# Editing a minibinder against an Erwinia Hcp protein

The target is an Hcp family type VI secretion system effector from Erwinia.

Target sequence: MSTDIFLKIDGVTGESRDARHQGWIQIESFSWGATQPSGMETGSGGGSGKVIYRDLTVNAFIDKATSGLVRYVSNGKHINSVQLSSCKAGGEQLEFFRITLKQVMVTDVIFNGASEQDLFGVTYCFRAAEVSNHYFEQTQEGSRGAEFSSGWNIKENREI

Starting binder sequence: SEEEEMERLLAFVEKLFAVLVRRYLKAKDPKKRRKNVQRLGNIVNFLEALGEDNPKFKEKIEKLFRKFRRVYRRLAREEARREAAAAQ

Computed backbone of the complex, before any changes:
């Protein structure tokens, strides 16, 4: 089953015509994660380091949203919210994974050139004060099942 | 400098547009042709927004925007005619 990925950035309009994501930005791929630095080989919660959340990194094709992101990376202003939505391709575009970032800085806008492939794109990187994610199970009948979520206030280093 | 950075960006966009035009003209698969035309339109939309967002460079950006819009509109009309013919 193929996946469609959409990105919503407060104050920035993209070119998606998807029924549930009109005006969002179509995303080709993303990476995101967290690392707990540790001086201990074992033991959870016993680490002396602050958790490090990786910037949300997305790869997309250049479109009108790219100008808005160039503006934000240039002026350093915060964006209230950035949301990434991964959906199973199909008629209903059922969301199975969501990342929400709050109080967001655009740290990078990188233009990528390659003449042989559909690699003419941009990379956007986002750093946030808060992050949350949701995972939605899908029932055998194809409807939304159980939801699992977590959230972190990165600036204050605490669960939310 | 800010001017040098803008000039590098516009040069990159110009190369990208030319590559996509070439890919559109060579594409045999109707799905790939339509994707290439859509991406040409996305670049034109990017240049329009960039000009509005950067008044200092607006004249320079609009020169490229108008050039690319003309090419894009021609290719988009051609692709629409092909789609209409195929649907009959």
């Amino acid at each position: 089953m193929s996946t469609d990925i959409f990105l919503k950035i407060d104050g920035v309009t993209g070119e998606s015509r998807d029924a549930r994501h009109q005006g969002w930005i179509q995303i080709e791929s993303f990476s995101w994660g967290a690392t707990q630095p540790s001086g201990m080989e074992t033991g959870s919660g016993g680490g002396s380091g602050k958790v490090i959340y990786r910037d949300l990194t997305v790869n997309a094709f250049i479109d009108k949203a790219t100008s808005g992101l160039v503006r934000y990376v240039s002026n350093g202003k915060h964006i209230n919210s950035v949301q990434l939505s991964s959906c199973k391709a199909g008629g209903e575009q059922l969301e199975f994974f969501r990342i929400t970032l709050k109080q967001v800085m655009v740290t990078d806008v990188i233009f990528n050139g390659a003449s042989e492939q559909d690699l003419f794109g941009v990379t956007y990187c986002f750093r946030a004060a808060e992050v949350s994610n949701h995972y939605f199970e899908q029932t055998q009948e194809g409807s939304r099942g159980a939801e699992f979520s977590s959230g972190w206030n990165i600036k204050e280093n605490r669960e939310i | 400098s800010e001017e040098e950075e803008m000039e590098r960006l516009l040069a990159f966009v110009e190369k990208l547009f030319a590559v996509l035009v070439r890919r559109y003209l060579k594409a045999k698969d109707p799905k790939k042709r339509r994707k290439n035309v859509q991406r040409l339109g996305n670049i034109v939309n990017f240049l329009e927004a960039l000009g509005e967002d950067n008044p200092k460079f607006k004249e320079k950006i609009e020169k490229l925007f108008r050039k690319f819009r003309r090419v894009y509109r021609r290719l988009a009309r051609e692709e629409a005619r092909r789609e209409a013919a195929a649907a009959q």

Every structure and every effect on binding described here comes from computation, not from experiment.

1. The first design gives the binder valine in place of Leu16 and tyrosine in place of Val19, and its predicted binding is indistinguishable from that of the start. On the binder's first helix, Leu16 rests against the target's Phe61 and Phe120, while the shorter valine reaches only Phe120. Tyr19 adds a contact with Phe120, but binder Arg23 loses a hydrogen bond to the backbone of target Glu116. Gains and losses may cancel, and the starting sequence remains the working design.

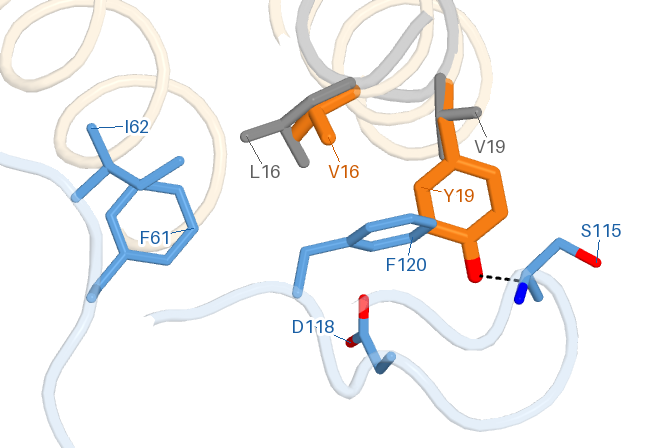
Valine in place of Leu16 and tyrosine in place of Val19, with old side chains gray, new ones orange, and target residues including Phe61 and Phe120 blue. These views use one predicted model apiece and draw its polar contacts as dashes; the text counts only contacts that most of the models share.

2. With arginine in place of Asn42, alanine in place of Phe46 and arginine in place of Asp53, the binder is predicted to fall far short of the working design. The variant cannot be placed reliably on the target, so only the old contacts offer clues. On the second helix, Phe46 covers the target's Ile62, Asp63, Thr66, Ser67 and Phe111, a space alanine probably leaves empty. Arginine at 53 also puts a positive charge where aspartate paired with target Arg71.

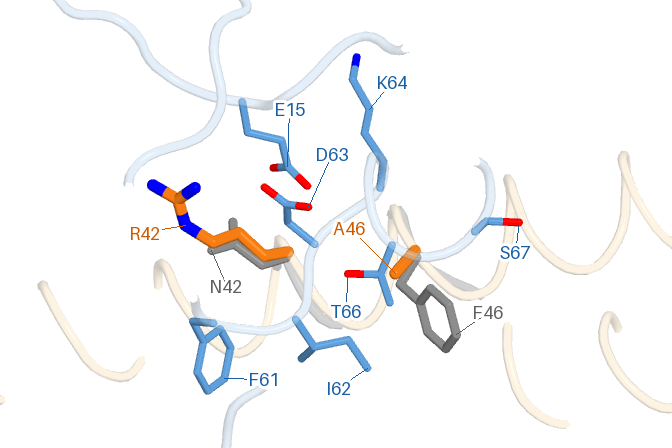
Arginine at 42 and alanine at 46, overlaid on the earlier pose near target Glu15, Ile62 and Asp63.

3. Lysine in place of Leu9, aspartate in place of Arg23 and glutamine in place of Leu50 give far weaker predicted binding, with no dependable docked structure. The leucines normally lie against target Phe111 and Ser67, respectively, and Arg23 hydrogen-bonds to the target backbone from Ser115 to Gln117. Aspartate cannot donate such bonds, though any of the edits could contribute to the loss.

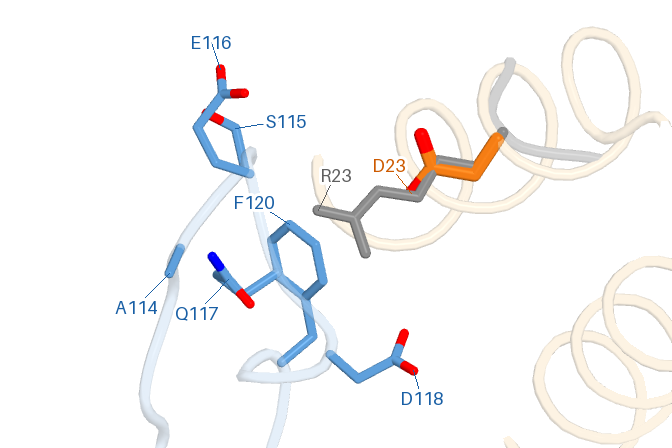
Aspartate in place of Arg23, overlaid on the earlier pose near target Ser115, Glu116 and Gln117.

4. With tyrosine in place of both Phe12 and Phe46, and phenylalanine in place of Asp53, the target is expected to be engaged far less well. How this variant sits is uncertain. Phe12 ordinarily meets target Phe111 and Asn112, and a hydroxyl added here or at binder position 46 may be costly to bury. Phenylalanine at 53 can form neither the hydrogen bond to target Ser67 nor the salt bridge to Arg71.

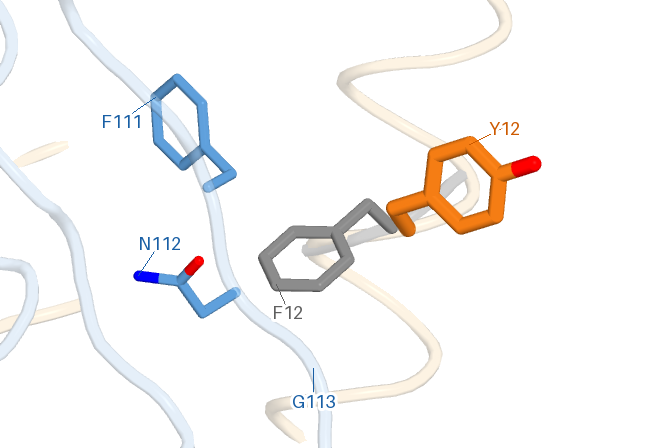
Tyrosine in place of Phe12, overlaid on the earlier pose near target Phe111, Asn112 and Gly113.

5. A design with glutamine in place of Phe46 and tyrosine in place of Leu50 is set against the working design, and its computed binding is far inferior. No clear binding arrangement emerges. Both original side chains meet target Ser67, so trading a ring for a polar amide while enlarging its neighbor plausibly spoils the fit there.

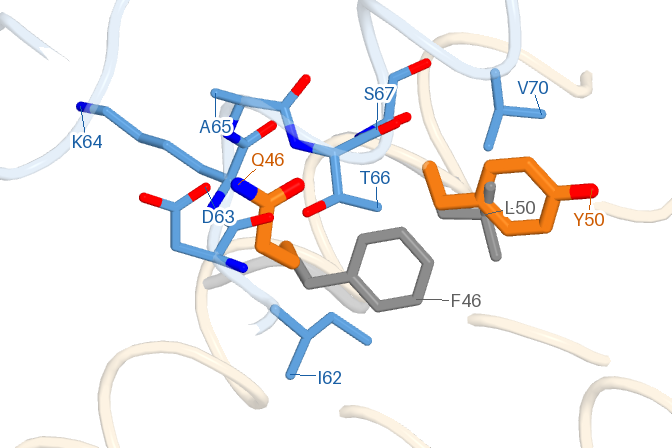
Glutamine at 46 and tyrosine at 50, overlaid on the earlier pose near target Ile62, Thr66 and Ser67.

6. With tyrosine in place of Arg39, alanine in place of Leu50 and serine in place of Asp53, the binder is predicted to underperform by a wide margin. Tyr39 still meets target Phe61, but the salt bridges to target Glu28 and Arg71 disappear. Ser53 keeps a hydrogen bond to target Ser67, while Ala50 only grazes that residue and binder Ala49 loses its backbone bond to it. The smaller side chains may loosen this end of the helix.

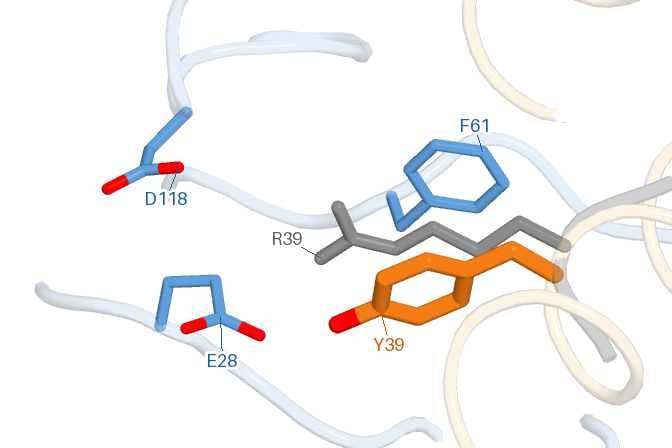
Tyrosine in place of Arg39, with target Glu28, Phe61 and Asp118.

7. Phenylalanine in place of Arg39 and serine in place of Phe46 leave modelled binding far below that of the working design. There is no trustworthy complex to inspect. Phenylalanine cannot pair with target Glu28 as arginine does, and a small, polar serine is unlikely to replace the broad contact of the ring at 46.

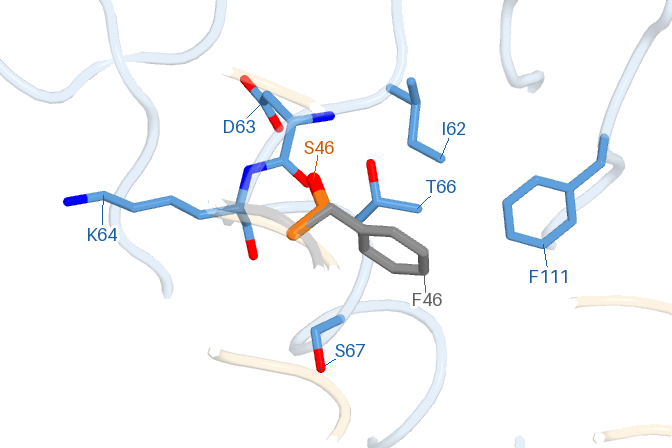
Serine in place of Phe46, overlaid on the earlier pose near target Ile62, Thr66 and Phe111.

8. With leucine in place of Val19 and arginine in place of Lys35, the target is predicted to be engaged about as well as before. Neither position holds a lasting contact with the target, with either the old or the new side chain, which fits the neutral result. The working design is unchanged.

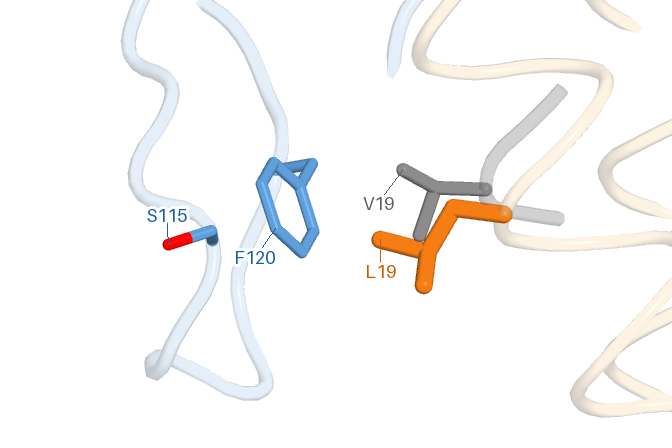
Leucine in place of Val19, with target Ser115 and Phe120.

9. Tyrosine in place of both Leu16 and Leu20 is compared with the working design, and predicted binding is superior. Both leucines lean on target Phe61. Tyr16 instead lies against target Ile62 and Gly121 and hydrogen-bonds to the backbone of Phe120, while Tyr20 only brushes the surface. Combining ring packing with a hydrogen bond may outweigh the losses: binder Arg39 gives up target Glu28, and binder Asn42 and Ile43 leave Phe61. Both edits enter the working design.

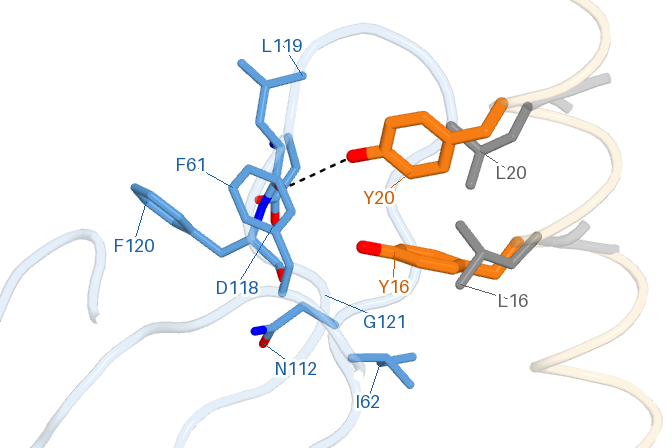
Tyrosines in place of Leu16 and Leu20, with target Phe61, Ile62, Phe120 and Gly121.

10. With alanine in place of Asn45 and arginine in place of Phe46, the binder is computed to trail the new working design badly, and its placement is unresolved. Alanine cannot keep the hydrogen bond from Asn45 to target Glu15. Arginine brings a charge into the partly nonpolar site of the ring, and nearby target Asp63 apparently does not compensate.

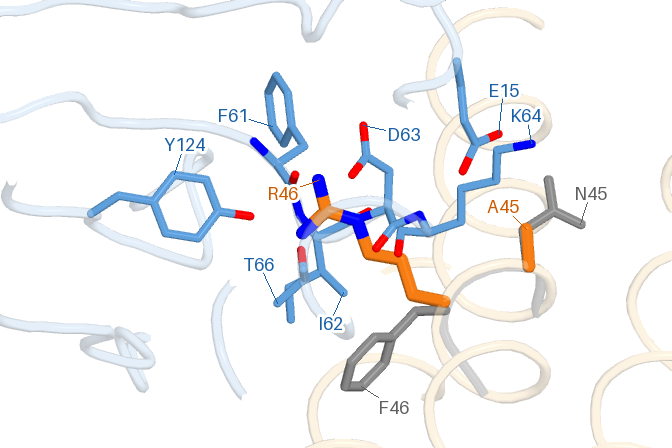
Alanine at 45 and arginine at 46, overlaid on the earlier pose near target Glu15, Ile62 and Asp63.

11. Lysine in place of Arg39 and serine in place of Leu50 give much poorer predicted binding. Lys39 preserves the contact with target Phe61, but Ser50 hardly reaches target Ser67. Binder Ala49 loses its backbone hydrogen bond to Ser67, and binder Asn42 loses a bond to target Glu15. The resemblance to design 6 suggests that leucine's bulk at 50 helps seat the helix.

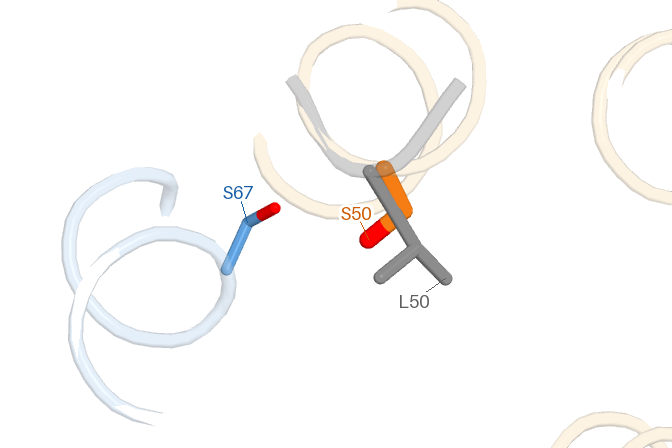
Serine in place of Leu50, with target Ser67.

12. With glutamine in place of Leu9, tyrosine in place of Asn42 and glutamate in place of Asp53, the target is expected to be held far more weakly. Gln9 still touches target Phe111, though it is a more polar partner for that ring. Tyr42 keeps the packing of asparagine but not its hydrogen bond to target Glu15, and Glu53 trades a bond to target Ser67 for a salt bridge with Arg71. These modest shifts do not fully explain so large a drop.

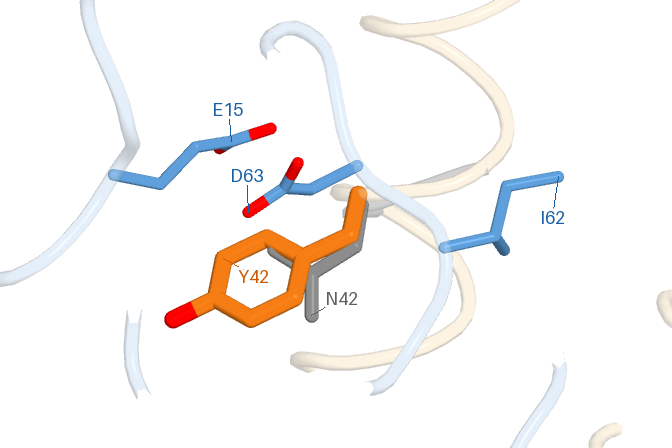
Tyrosine in place of Asn42, with target Glu15, Ile62 and Asp63.

13. A design with isoleucine in place of Phe12 and lysine in place of Ala86 is set against the working design, and predicted binding is about equal. Ile12 keeps target Phe111 but loses Asn112 and Gly113, while position 86, on the third helix, has no stable target contact. Binder Tyr16 moves its hydrogen bonding from the backbone of target Phe120 to that of Asn112 and Gly121, perhaps offsetting the loss. Neither edit is kept.

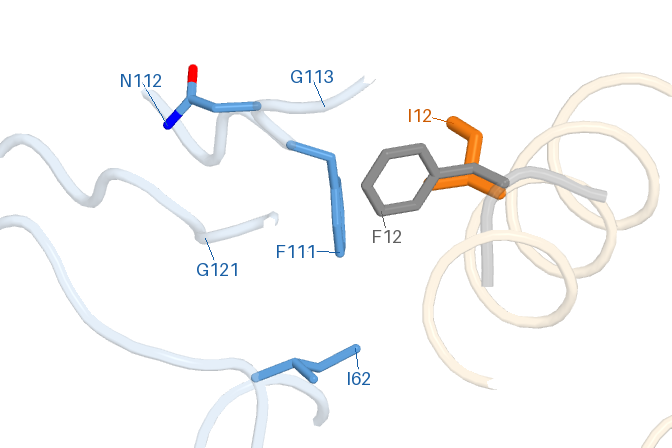
Isoleucine in place of Phe12, with target Phe111, Asn112 and Gly113.

14. With glutamine in place of Asn42 and valine in place of Ile43, the binder is predicted to outperform the working design. Gln42 stays against target Asp63 but lets go of Glu15, and Val43, like isoleucine, only skims target Ile62, so the local contacts do not explain the gain. Elsewhere, binder Tyr20 takes over from Tyr16 in bonding to the backbone of target Phe120, and binder Arg23 settles against target Asp118 while losing its bond to Glu116. The binder may be reseating slightly. Both edits are carried forward.

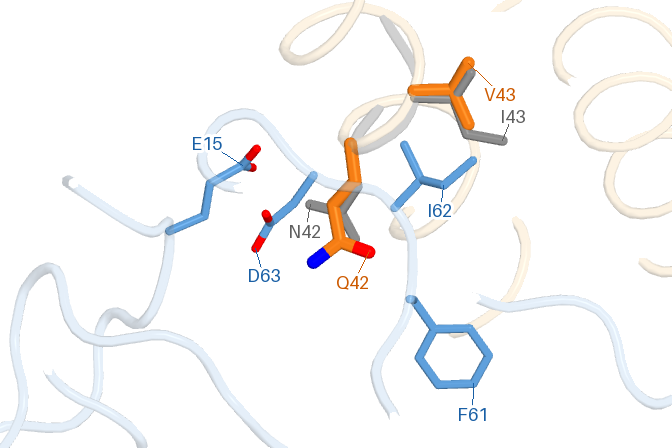
Glutamine in place of Asn42 and valine in place of Ile43, with target Glu15, Ile62 and Asp63.

15. Alanine in place of Val19, with leucine in place of both Lys32 and Arg39, gives modelled binding that surpasses the working design. Ala19 meets target Asp118 as well as Phe120, Leu39 offers target Phe61 a nonpolar partner, and position 32 stays out of steady contact. Binder Arg22 replaces Arg23 in a salt bridge with Asp118, and binder Gln42 gains a hydrogen bond to the backbone of target Ile62. The small alanine may allow a closer approach, although its effect is not isolated. All three edits join the working design.

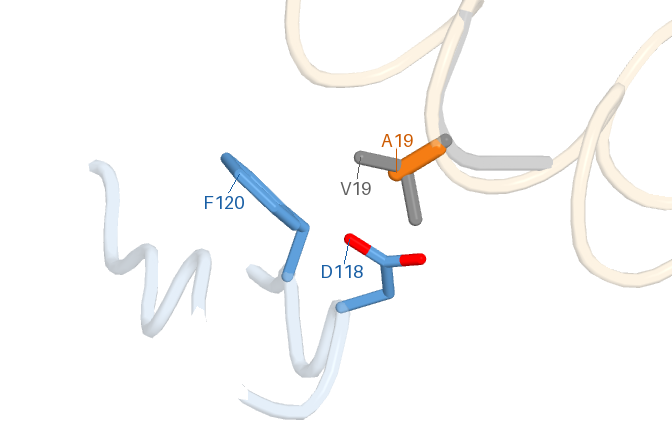
Alanine in place of Val19, with target Asp118 and Phe120.

16. With methionine in place of Phe12 and tyrosine in place of both Gln42 and Asn45, predicted engagement of the target is far worse. Met12 retains target Phe120 but not Phe111 or Asn112. The new tyrosines lose the hydrogen bonds that the amides made to the target's Ile62 backbone and Glu15, and binder Tyr16 shifts away from Ile62. The rings may be too bulky for this polar patch.

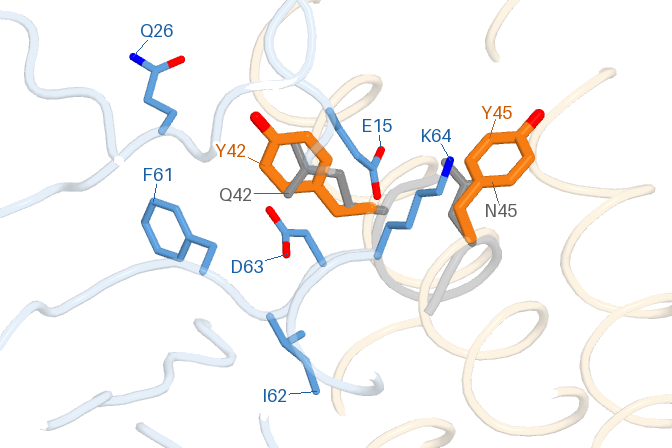
Tyrosines in place of Gln42 and Asn45, with target Glu15, Phe61, Asp63 and Lys64.

17. A design with arginine in place of Tyr16 and leucine in place of Asp53 is weighed against the working design, and its computed binding is far inferior, with no convincing bound position. Tyr16 fits against target Ile62, Phe120 and Gly121 and bonds to the Ile62 backbone, a role that a flexible, charged arginine may fill poorly. Leucine cannot reproduce the polar links from Asp53 to target Ser67 and Arg71. Neither edit is kept.

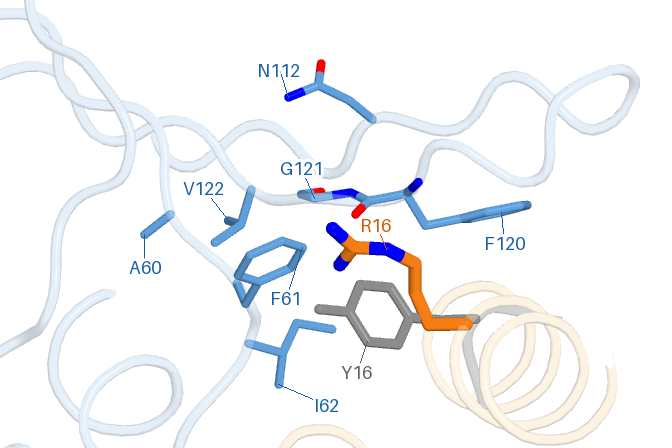
Arginine in place of Tyr16, overlaid on the earlier pose near target Ile62, Phe120 and Gly121.

The best overall is design 15, which is predicted to bind far better than the start and has a confidently modelled interface. It carries Tyr16, Ala19, Tyr20, Leu32, Leu39, Gln42 and Val43.

Final binder sequence: SEEEEMERLLAFVEKYFAAYVRRYLKAKDPKLRRKNVQLLGQVVNFLEALGEDNPKFKEKIEKLFRKFRRVYRRLAREEARREAAAAQ

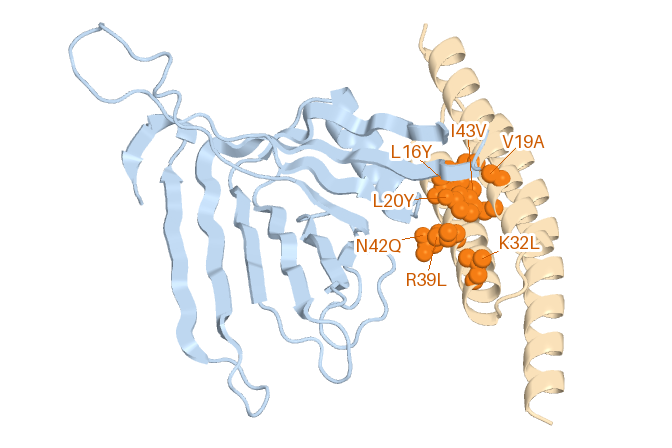
The whole final complex, with the target pale blue, the binder pale orange and side chains that differ from the start as orange spheres.

On the binder's first helix, the predictions favor nonpolar side chains at 9 and 12 against target Phe111, and tyrosines at 16 and 20 that pack around target Phe61, Ile62 and Phe120 while hydrogen-bonding to the backbone. Alanine at 19 and arginines at 22 and 23 suit the surface around target Asp118. On the second helix, they favor leucine at 39 against target Phe61, amides at 42 and 45 beside target Glu15, and phenylalanine at 46 over target Ile62 and Thr66. Leucine at 50 and aspartate at 53 hold target Ser67, with the aspartate also pairing with target Arg71.

The predictions argue against replacing the binder's Phe46, Leu50 or Asp53, since every design that does so fares far worse. They also discourage polar residues at 9, arginine at 16, aspartate at 23 and bulky rings at 42 or 45. Because every edit is tested alongside others, these preferences are inferences from combinations.